Student: The target is plasmid maintenance system killer protein: MELVYASKKVEEQCTDLKAAKKLFAGSSKLAVSLIARVNALEQAVVLKDIVVQRQFHFHKLLNKNGKNLDGLFAIDVKARQDPWRIILRPLDEDNEQFKPCNIDEIAGIVEIVRIEEVSRHYE

The starting nanobody is: QWQLVESGGGLVQAGGSLRLSCTASGFDVKYYKTGWYRQTAGNEREWVAFIKPKGRTKYADSVKGRFTISRDNAKNTVYLQMNSLKPEDTAVYYCAARDRARDSPSWGQGTPVTVSS

This is the structural model for those sequences.
């Protein structure tokens, strides 16, 4: 899929092993896994190719603590036990958010995702 | 805070050219879809063109082949080269970018363009 990023910082964390290691406080296992998961996102044809893979634990983020998380989804950086997630926003061909964002209806047609952040604050 | 500042508008004869500039601050234009809209009195803003983060461009049918959108990431600036201008292109031109923390785009102040016959 086409990957877009929320910032230079997020792009560097997802594409540069040094920046990934810095994010994970020197953990090579998490950093290597992050880069591998980002590569899998790039290689996928559509978002459904990711949604069906159990090891990614693809799931919708629910609104909590006054935050609007509509249109946001997560996959694991490495394992479900790890709190780290890749936060994703599916986009249409015009780089607009789907409204409504019903993953069952759109996963087969999503070719663009935005990586919003890599975070442990959603779990 | 995101800011967009348009410049380059003015008065031009039909068949002439103008280049509009939109300089951004508070974000990098490399990472956000940025585009141009135009508005005439009493009408809604009409989409003109956008450039996506990966550099792909899209144009309204009314401007295809005459207008070119481009981007200079080092200057944090988006351009609209307007060629073969027509009186119908007379409008206030706005630069816009989407902040996904918000449902609506961030807008500049506008730059007026007048095309005389």
């Amino acid at each position: 899929m086409e990957l877009v990023y929320a910032s230079k910082k997020v792009e560097e964390q997802c594409t540069d092993l040094k920046a990934a290691k810095k994010l994970f406080a020197g953990s090579s296992k998490l950093a290597v896994s992050l880069i591998a998961r980002v590569n899998a996102l790039e290689q996928a044809v559509v978002l459904k190719d990711i949604v069906v893979q159990r090891q990614f634990h693809f799931h919708k983020l629910l609104n909590k603590n006054g935050k609007n998380l509509d249109g946001l989804f997560a996959i694991d950086v490495k394992a479900r036990q790890d709190p780290w997630r890749i936060i994703l926003r599916p986009l249409d061909e015009d780089n607009e958010q789907f409204k409504p964002c019903n993953i069952d209806e759109i996963a087969g047609i999503v070719e663009i995702v935005r990586i919003e952040e890599v975070s442990r604050h959603y779990e | 805070q995101w800011q967009l500042v348009e410049s380059g508008g003015g008065l031009v004869q039909a068949g002439g050219s103008l280049r509009l500039s939109c300089t951004a601050s508070g974000f990098d234009v490399k990472y956000y879809k940025t585009g141009w809209y135009r508005q005439t009195a009493g009408n809604e803003r009409e989409w003109v063109a956008f450039i996506k983060p990966k550099g792909r461009t899209k144009y309204a049918d009314s401007v295809k082949g005459r207008f070119t959108i481009s981007r200079d990431n080092a200057k944090n600036t988006v351009y609209l080269q307007m060629n073969s201008l027509k009186p119908e292109d007379t409008a206030v031109y706005y630069c816009a970018a989407r902040d996904r923390a918000r449902d609506s785009p961030s807008w500049g102040q506008g730059t007026p363009v007048t095309v005389s016959s």

Tutor: All structures and binding effects here are predictions, not experimental findings.

Student: Numbering sequentially along each chain, binder Y31 in CDR1 rests against target Y5, S7, K8 and E11, hydrogen-bonding to E11 and, through its backbone, R114. Is Y31H expected to increase affinity?

Tutor: No; a large decrease is expected, and no reliable binding pose emerges. Histidine may be too short to cover that patch and reach E11. The starting design remains the parent.

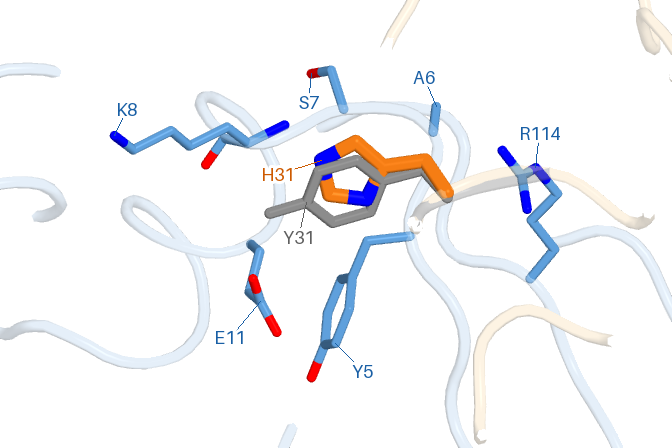
Y31H is overlaid on the parent's pose, with the old side chain gray, the new one orange, and target Y5, A6, S7, K8, E11 and R114 blue. Each close-up shows one of several predicted models, with close polar atoms joined by dashes; only those that persist from model to model count as bonds in the text.

Student: Neighboring Y32 contacts target A6 and R114 and hydrogen-bonds to the A6 backbone. Could Y32H weaken the interaction?

Tutor: Unlikely; it is predicted to strengthen it, so this mutant becomes the parent. Histidine only grazes those residues and lacks the hydrogen bond, so the contacts don't explain the gain.

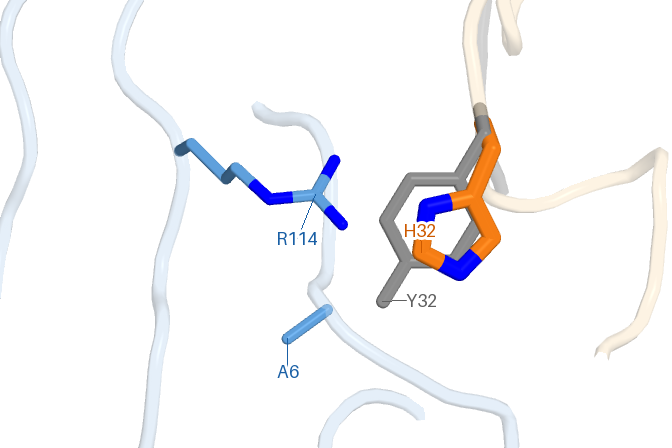
Y32H is shown with target A6 and R114.

Student: Binder P105 in CDR3 has no lasting target contact. How would you classify the effect of P105Y on binding?

Tutor: Greatly decreased in the prediction, with no dependable pose. Proline restricts the backbone, so it may shape the loop in a way tyrosine cannot. It stays.

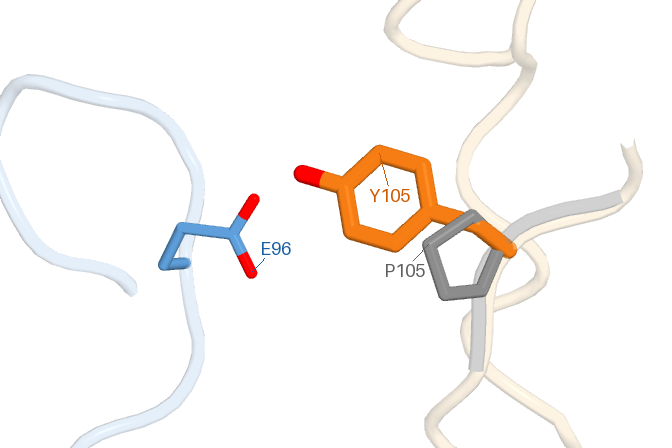
P105Y is overlaid on the parent's pose with target E96.

Student: In this parent, Y31 spans target Y5 through K8, plus E11. What's Y31W likely to do to binding?

Tutor: Likely diminish it sharply; the model cannot place this mutant with confidence. Tryptophan is aromatic too, but may be too bulky, and it has no hydroxyl to offer E11.

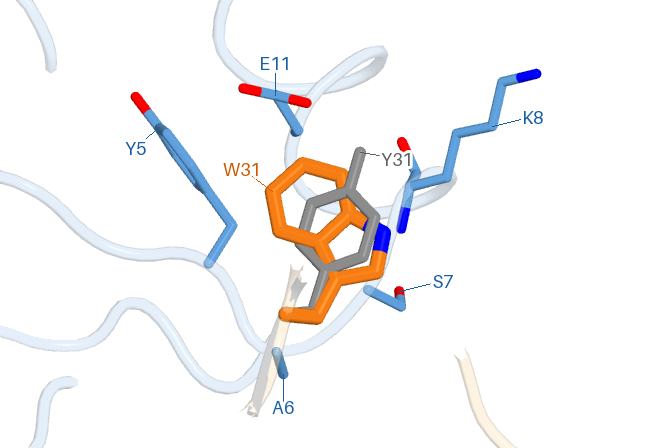
Y31W is overlaid on the parent's pose beside target Y5, A6, S7, K8 and E11.

Student: Binder K33 in CDR1 forms a salt bridge with target E96 and a hydrogen bond to the D94 backbone. Is K33R expected to increase affinity?

Tutor: No; a steep decrease is expected, with the pose left uncertain. The charge is preserved, so arginine's broader tip probably fits poorly where lysine's compact amine serves both partners.

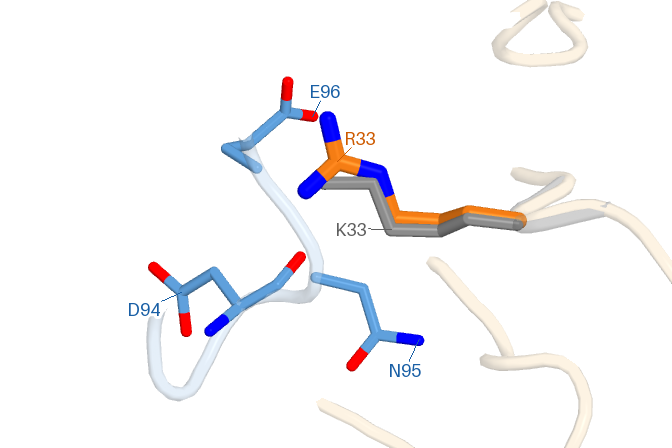
K33R is overlaid on the parent's pose near target D94, N95 and E96.

Student: Could Y31L, replacing the ring that lies on target Y5 through K8 and bonds to E11, weaken the interaction?

Tutor: Yes, predicted binding is much weaker, and no convincing pose appears. Leucine is hydrophobic but has neither a flat ring nor a hydroxyl, suggesting that greasiness alone is insufficient here.

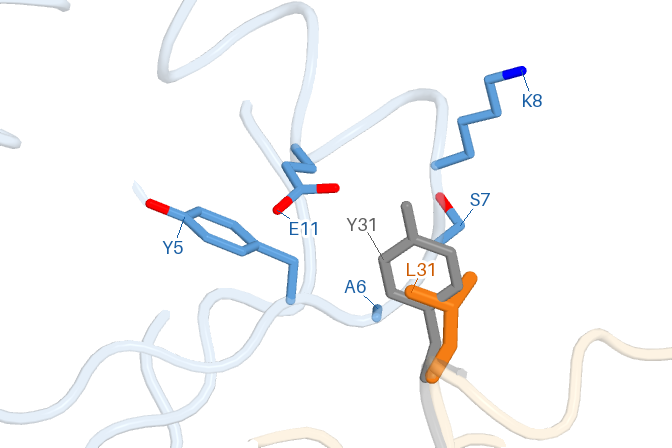
Y31L is overlaid on the parent's pose beside target Y5, A6, S7, K8 and E11.

Student: Binder K54 in CDR2 lies along target E2 and V4 and hydrogen-bonds to the L3 backbone. Is binding increased, decreased or unchanged with K54I?

Tutor: Decreased, by a wide predicted margin, without a trustworthy pose. A branched, entirely nonpolar side chain may suit this strand's exposed polar groups poorly. Lysine stays.

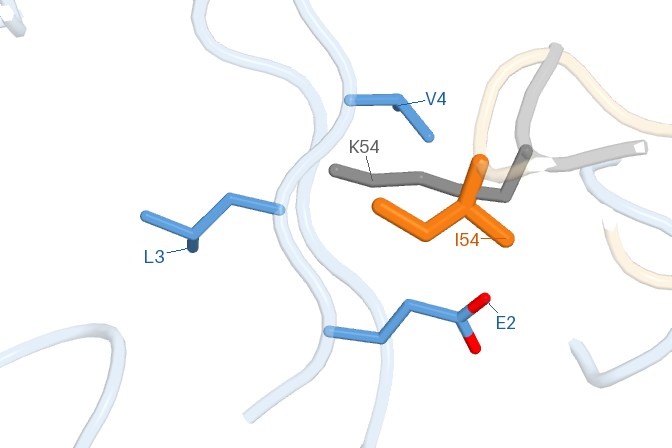
K54I is shown with target E2, L3 and V4.

Student: What's Y31Q likely to do, given tyrosine's packing on target Y5 through K8 and its bond to E11?

Tutor: Likely diminish binding greatly, and the modelled complex is unreliable. Glutamine can form hydrogen bonds, but presumably cannot replace the ring's broad packing surface.

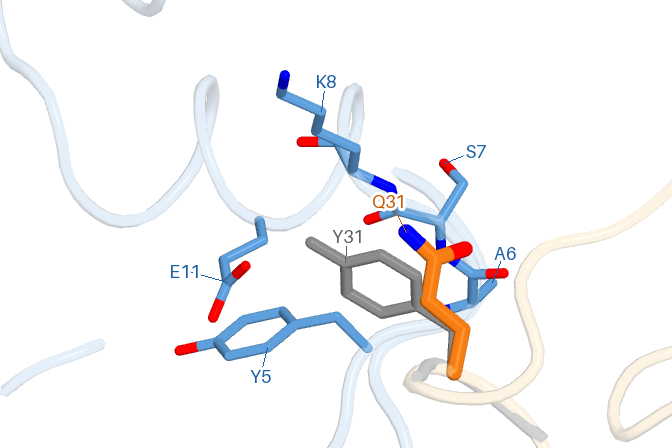
Y31Q is overlaid on the parent's pose beside target Y5, A6, S7, K8 and E11.

Student: Binder K52 in CDR2 touches target N95 and hydrogen-bonds to the E93 backbone. Is K52V expected to increase affinity?

Tutor: Yes, an increase is expected, making this the new parent. Valine gives up the hydrogen bond but still meets N95. Meanwhile, binder H32 gains a hydrogen bond to target R114, and binder K33 packs against target E96. The smaller side chain may let neighboring residues settle closer.

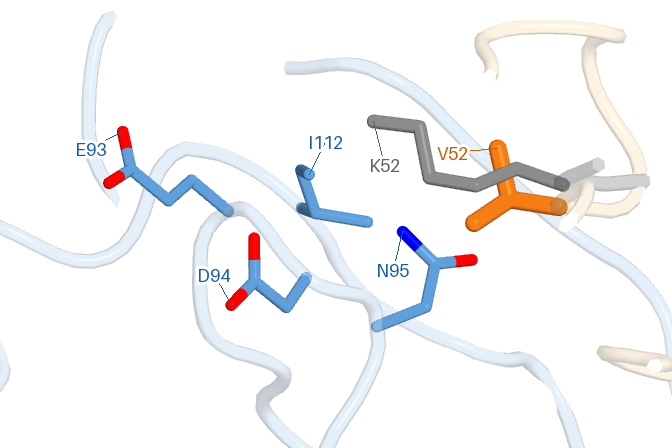
K52V is shown with target E93, D94, N95 and I112.

Student: Binder Y31 still covers target Y5 through K8 and bonds to the acidic E11. Could Y31R weaken the interaction?

Tutor: Yes, severe weakening is predicted, with no well-defined pose. Arginine could in principle pair with E11, but it lacks the ring and would bring positive charge near target K8, either of which may hurt.

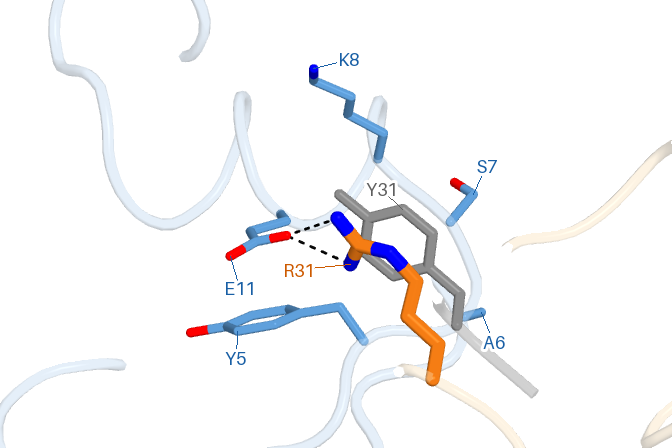
Y31R is shown with target Y5, A6, S7, K8 and E11.

Student: Binder F50 in CDR2 leans on target D94. Classify the effect of F50K on binding.

Tutor: Strongly decreased, as computed. Lysine forms a salt bridge with D94, but packing is lost between binder K33 and target E96, and between binder K54 and target V4. A charge pair apparently cannot substitute for nonpolar bulk here, so phenylalanine stays.

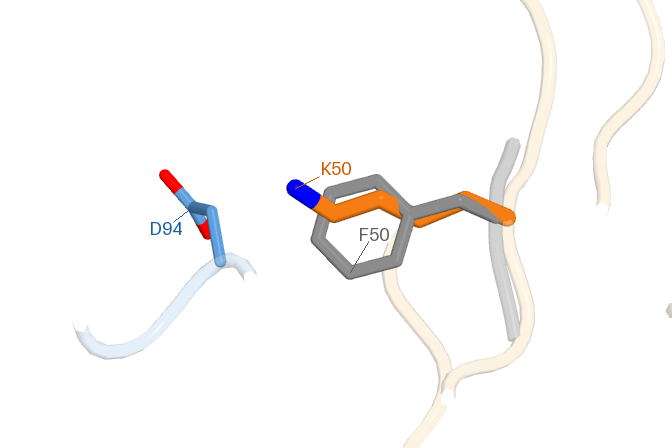
F50K is shown with target D94.

Student: Binder R100 in CDR3 pairs with target E96 and contacts R89 and R114. Its backbone hydrogen-bonds to R89, but their positive charges sit close together. What's R100L likely to do?

Tutor: Likely enhance binding, according to the prediction, and it joins the parent. Leucine nestles against target R89 and L91. Binder K30 gains a salt bridge to target E11. Binder R98 now packs against target E96 in place of binder K33, though it also nears the positive target K99. Relieving repulsion at position 100 and adding hydrophobic contact plausibly outweigh the lost polar bonds.

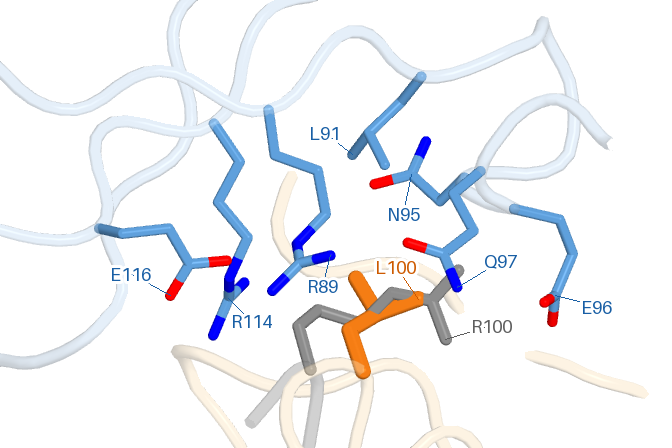
R100L is shown with target R89, L91, E96, R114 and their neighbors.

Student: That CDR3 residue, R98, has both packing and a salt bridge with target E96, close to K99. Is R98N expected to increase affinity?

Tutor: No; little change is expected, so the parent stands. Asparagine hydrogen-bonds to E96, and binder K33 regains its packing there. Losing the salt bridge may be offset by losing the repulsion from K99.

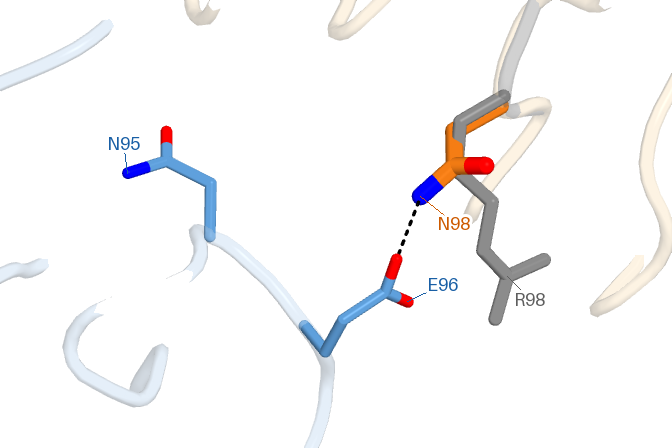
R98N is shown with target N95 and E96.

Student: Could K33A, removing the amine that engages target E96 and the D94 backbone, weaken the interaction?

Tutor: Yes, it is predicted to weaken it. Alanine makes no sustained contact, and binder P53 loses its contact with target V4. Together with K33R, this suggests that both lysine's charge and its shape matter.

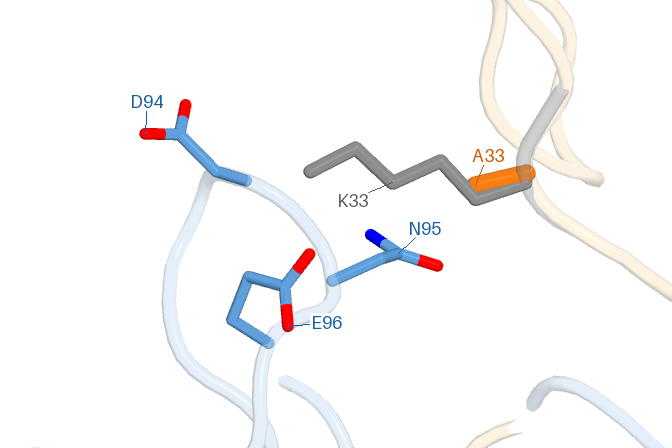
K33A is shown with target D94, N95 and E96.

Student: Binder D28 in CDR1 only brushes target K8. How would you classify D28S?

Tutor: Predicted binding is essentially unchanged, and aspartate stays. Serine has no steady partner, and binder P53 again parts from target V4. Position 28 seems peripheral.

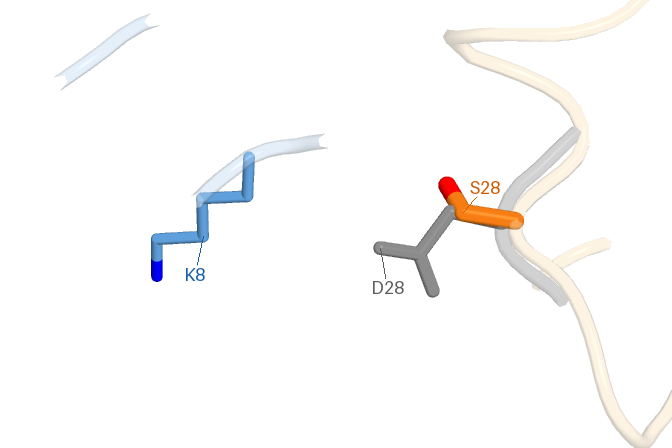
D28S is shown with target K8.

Student: Binder K30 in CDR1 has its salt bridge to target E11. What's K30R likely to do to binding?

Tutor: Likely nothing much, by the prediction, so lysine is retained. Arginine makes the same bridge, suggesting that this site is less particular about shape than position 33.

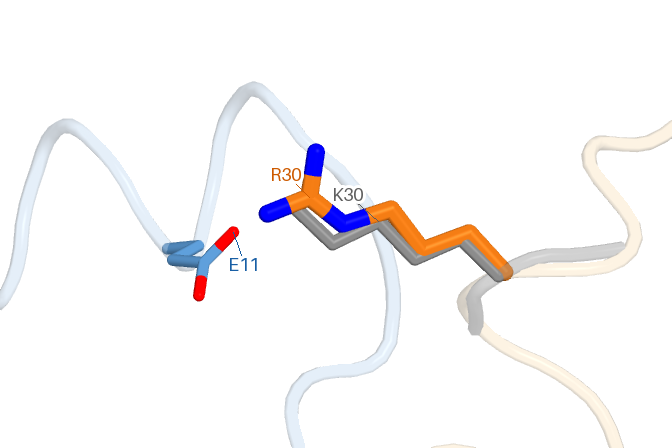
K30R is shown with target E11.

Student: Binder K54 still contacts target E2, V4 and the L3 backbone. Is K54Q expected to increase affinity?

Tutor: No; about the same affinity is expected, and the parent is kept. Glutamine preserves the packing and hydrogen-bonds to target N95 instead of L3. Set beside K54I, this suggests that a flexible, polar-tipped side chain matters more than charge.

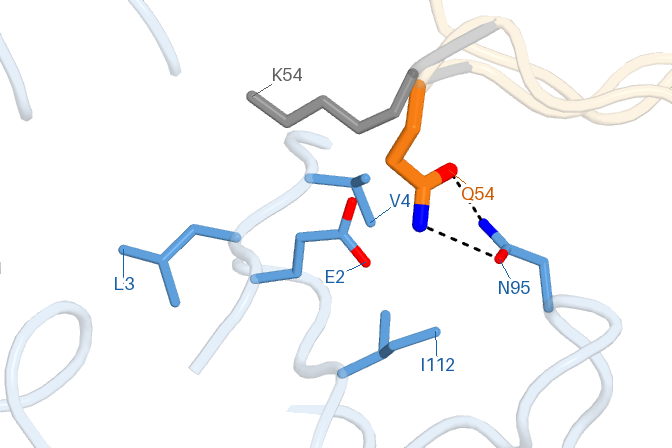
K54Q is shown with target E2, L3, V4, N95 and I112.

Student: Could F50M, replacing the ring that rests on target D94, weaken the interaction?

Tutor: Unlikely; modelled binding stays similar, and the mutation is not carried forward. Methionine also rests on D94, while binder K33 gains packing against target E96. Given F50K, nonpolar bulk appears to count more than aromaticity.

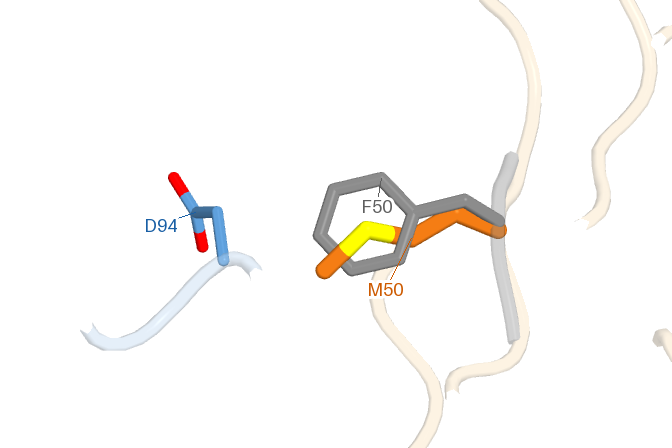
F50M is shown with target D94.

Student: Which design comes out best overall?

Tutor: Y32H+K52V+R100L, which is predicted to bind far better than the start, with a confidently modelled interface: QWQLVESGGGLVQAGGSLRLSCTASGFDVKYHKTGWYRQTAGNEREWVAFIVPKGRTKYADSVKGRFTISRDNAKNTVYLQMNSLKPEDTAVYYCAARDLARDSPSWGQGTPVTVSS

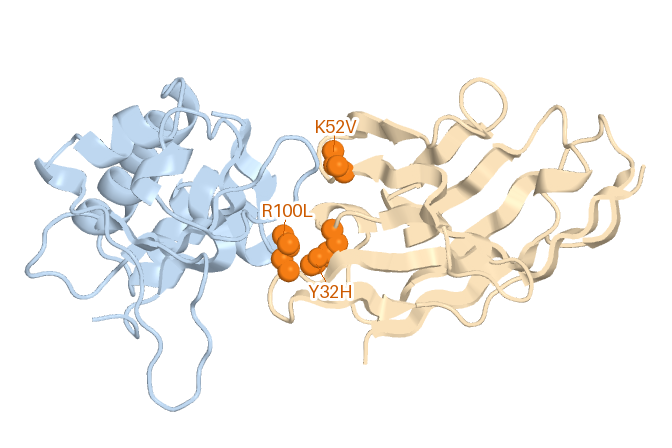
The final complex shows the target in pale blue and the binder in pale orange, with side chains that differ from the start as orange spheres.

Student: What does this target want from a binder?

Tutor: The predictions favor two CDR1 anchors: tyrosine at 31, covering target Y5 through K8 and bonding to E11, and lysine at 33, engaging target D94 and E96. Between them, histidine is preferred to tyrosine at 32, for unclear reasons.

Along the target's loop from E93 to E96, they favor phenylalanine or methionine at binder position 50, compact valine at 52, and arginine or asparagine at 98. Leucine at 100 suits target R89 and L91, lysine or glutamine at 54 suits the strand from E2 to V4, and lysine or arginine at 30 pairs with target E11. Binder R56, K58 and D103 add salt bridges to target E2, D94 and K99 respectively, though no mutant tests them.

The predictions argue against replacing binder Y31 or K33, even with similar residues, and against isoleucine at 54 or tyrosine for the proline at 105. They also caution against answering every acidic patch with positive charge: at 50, 52 and 100, the nonpolar side chains fare better.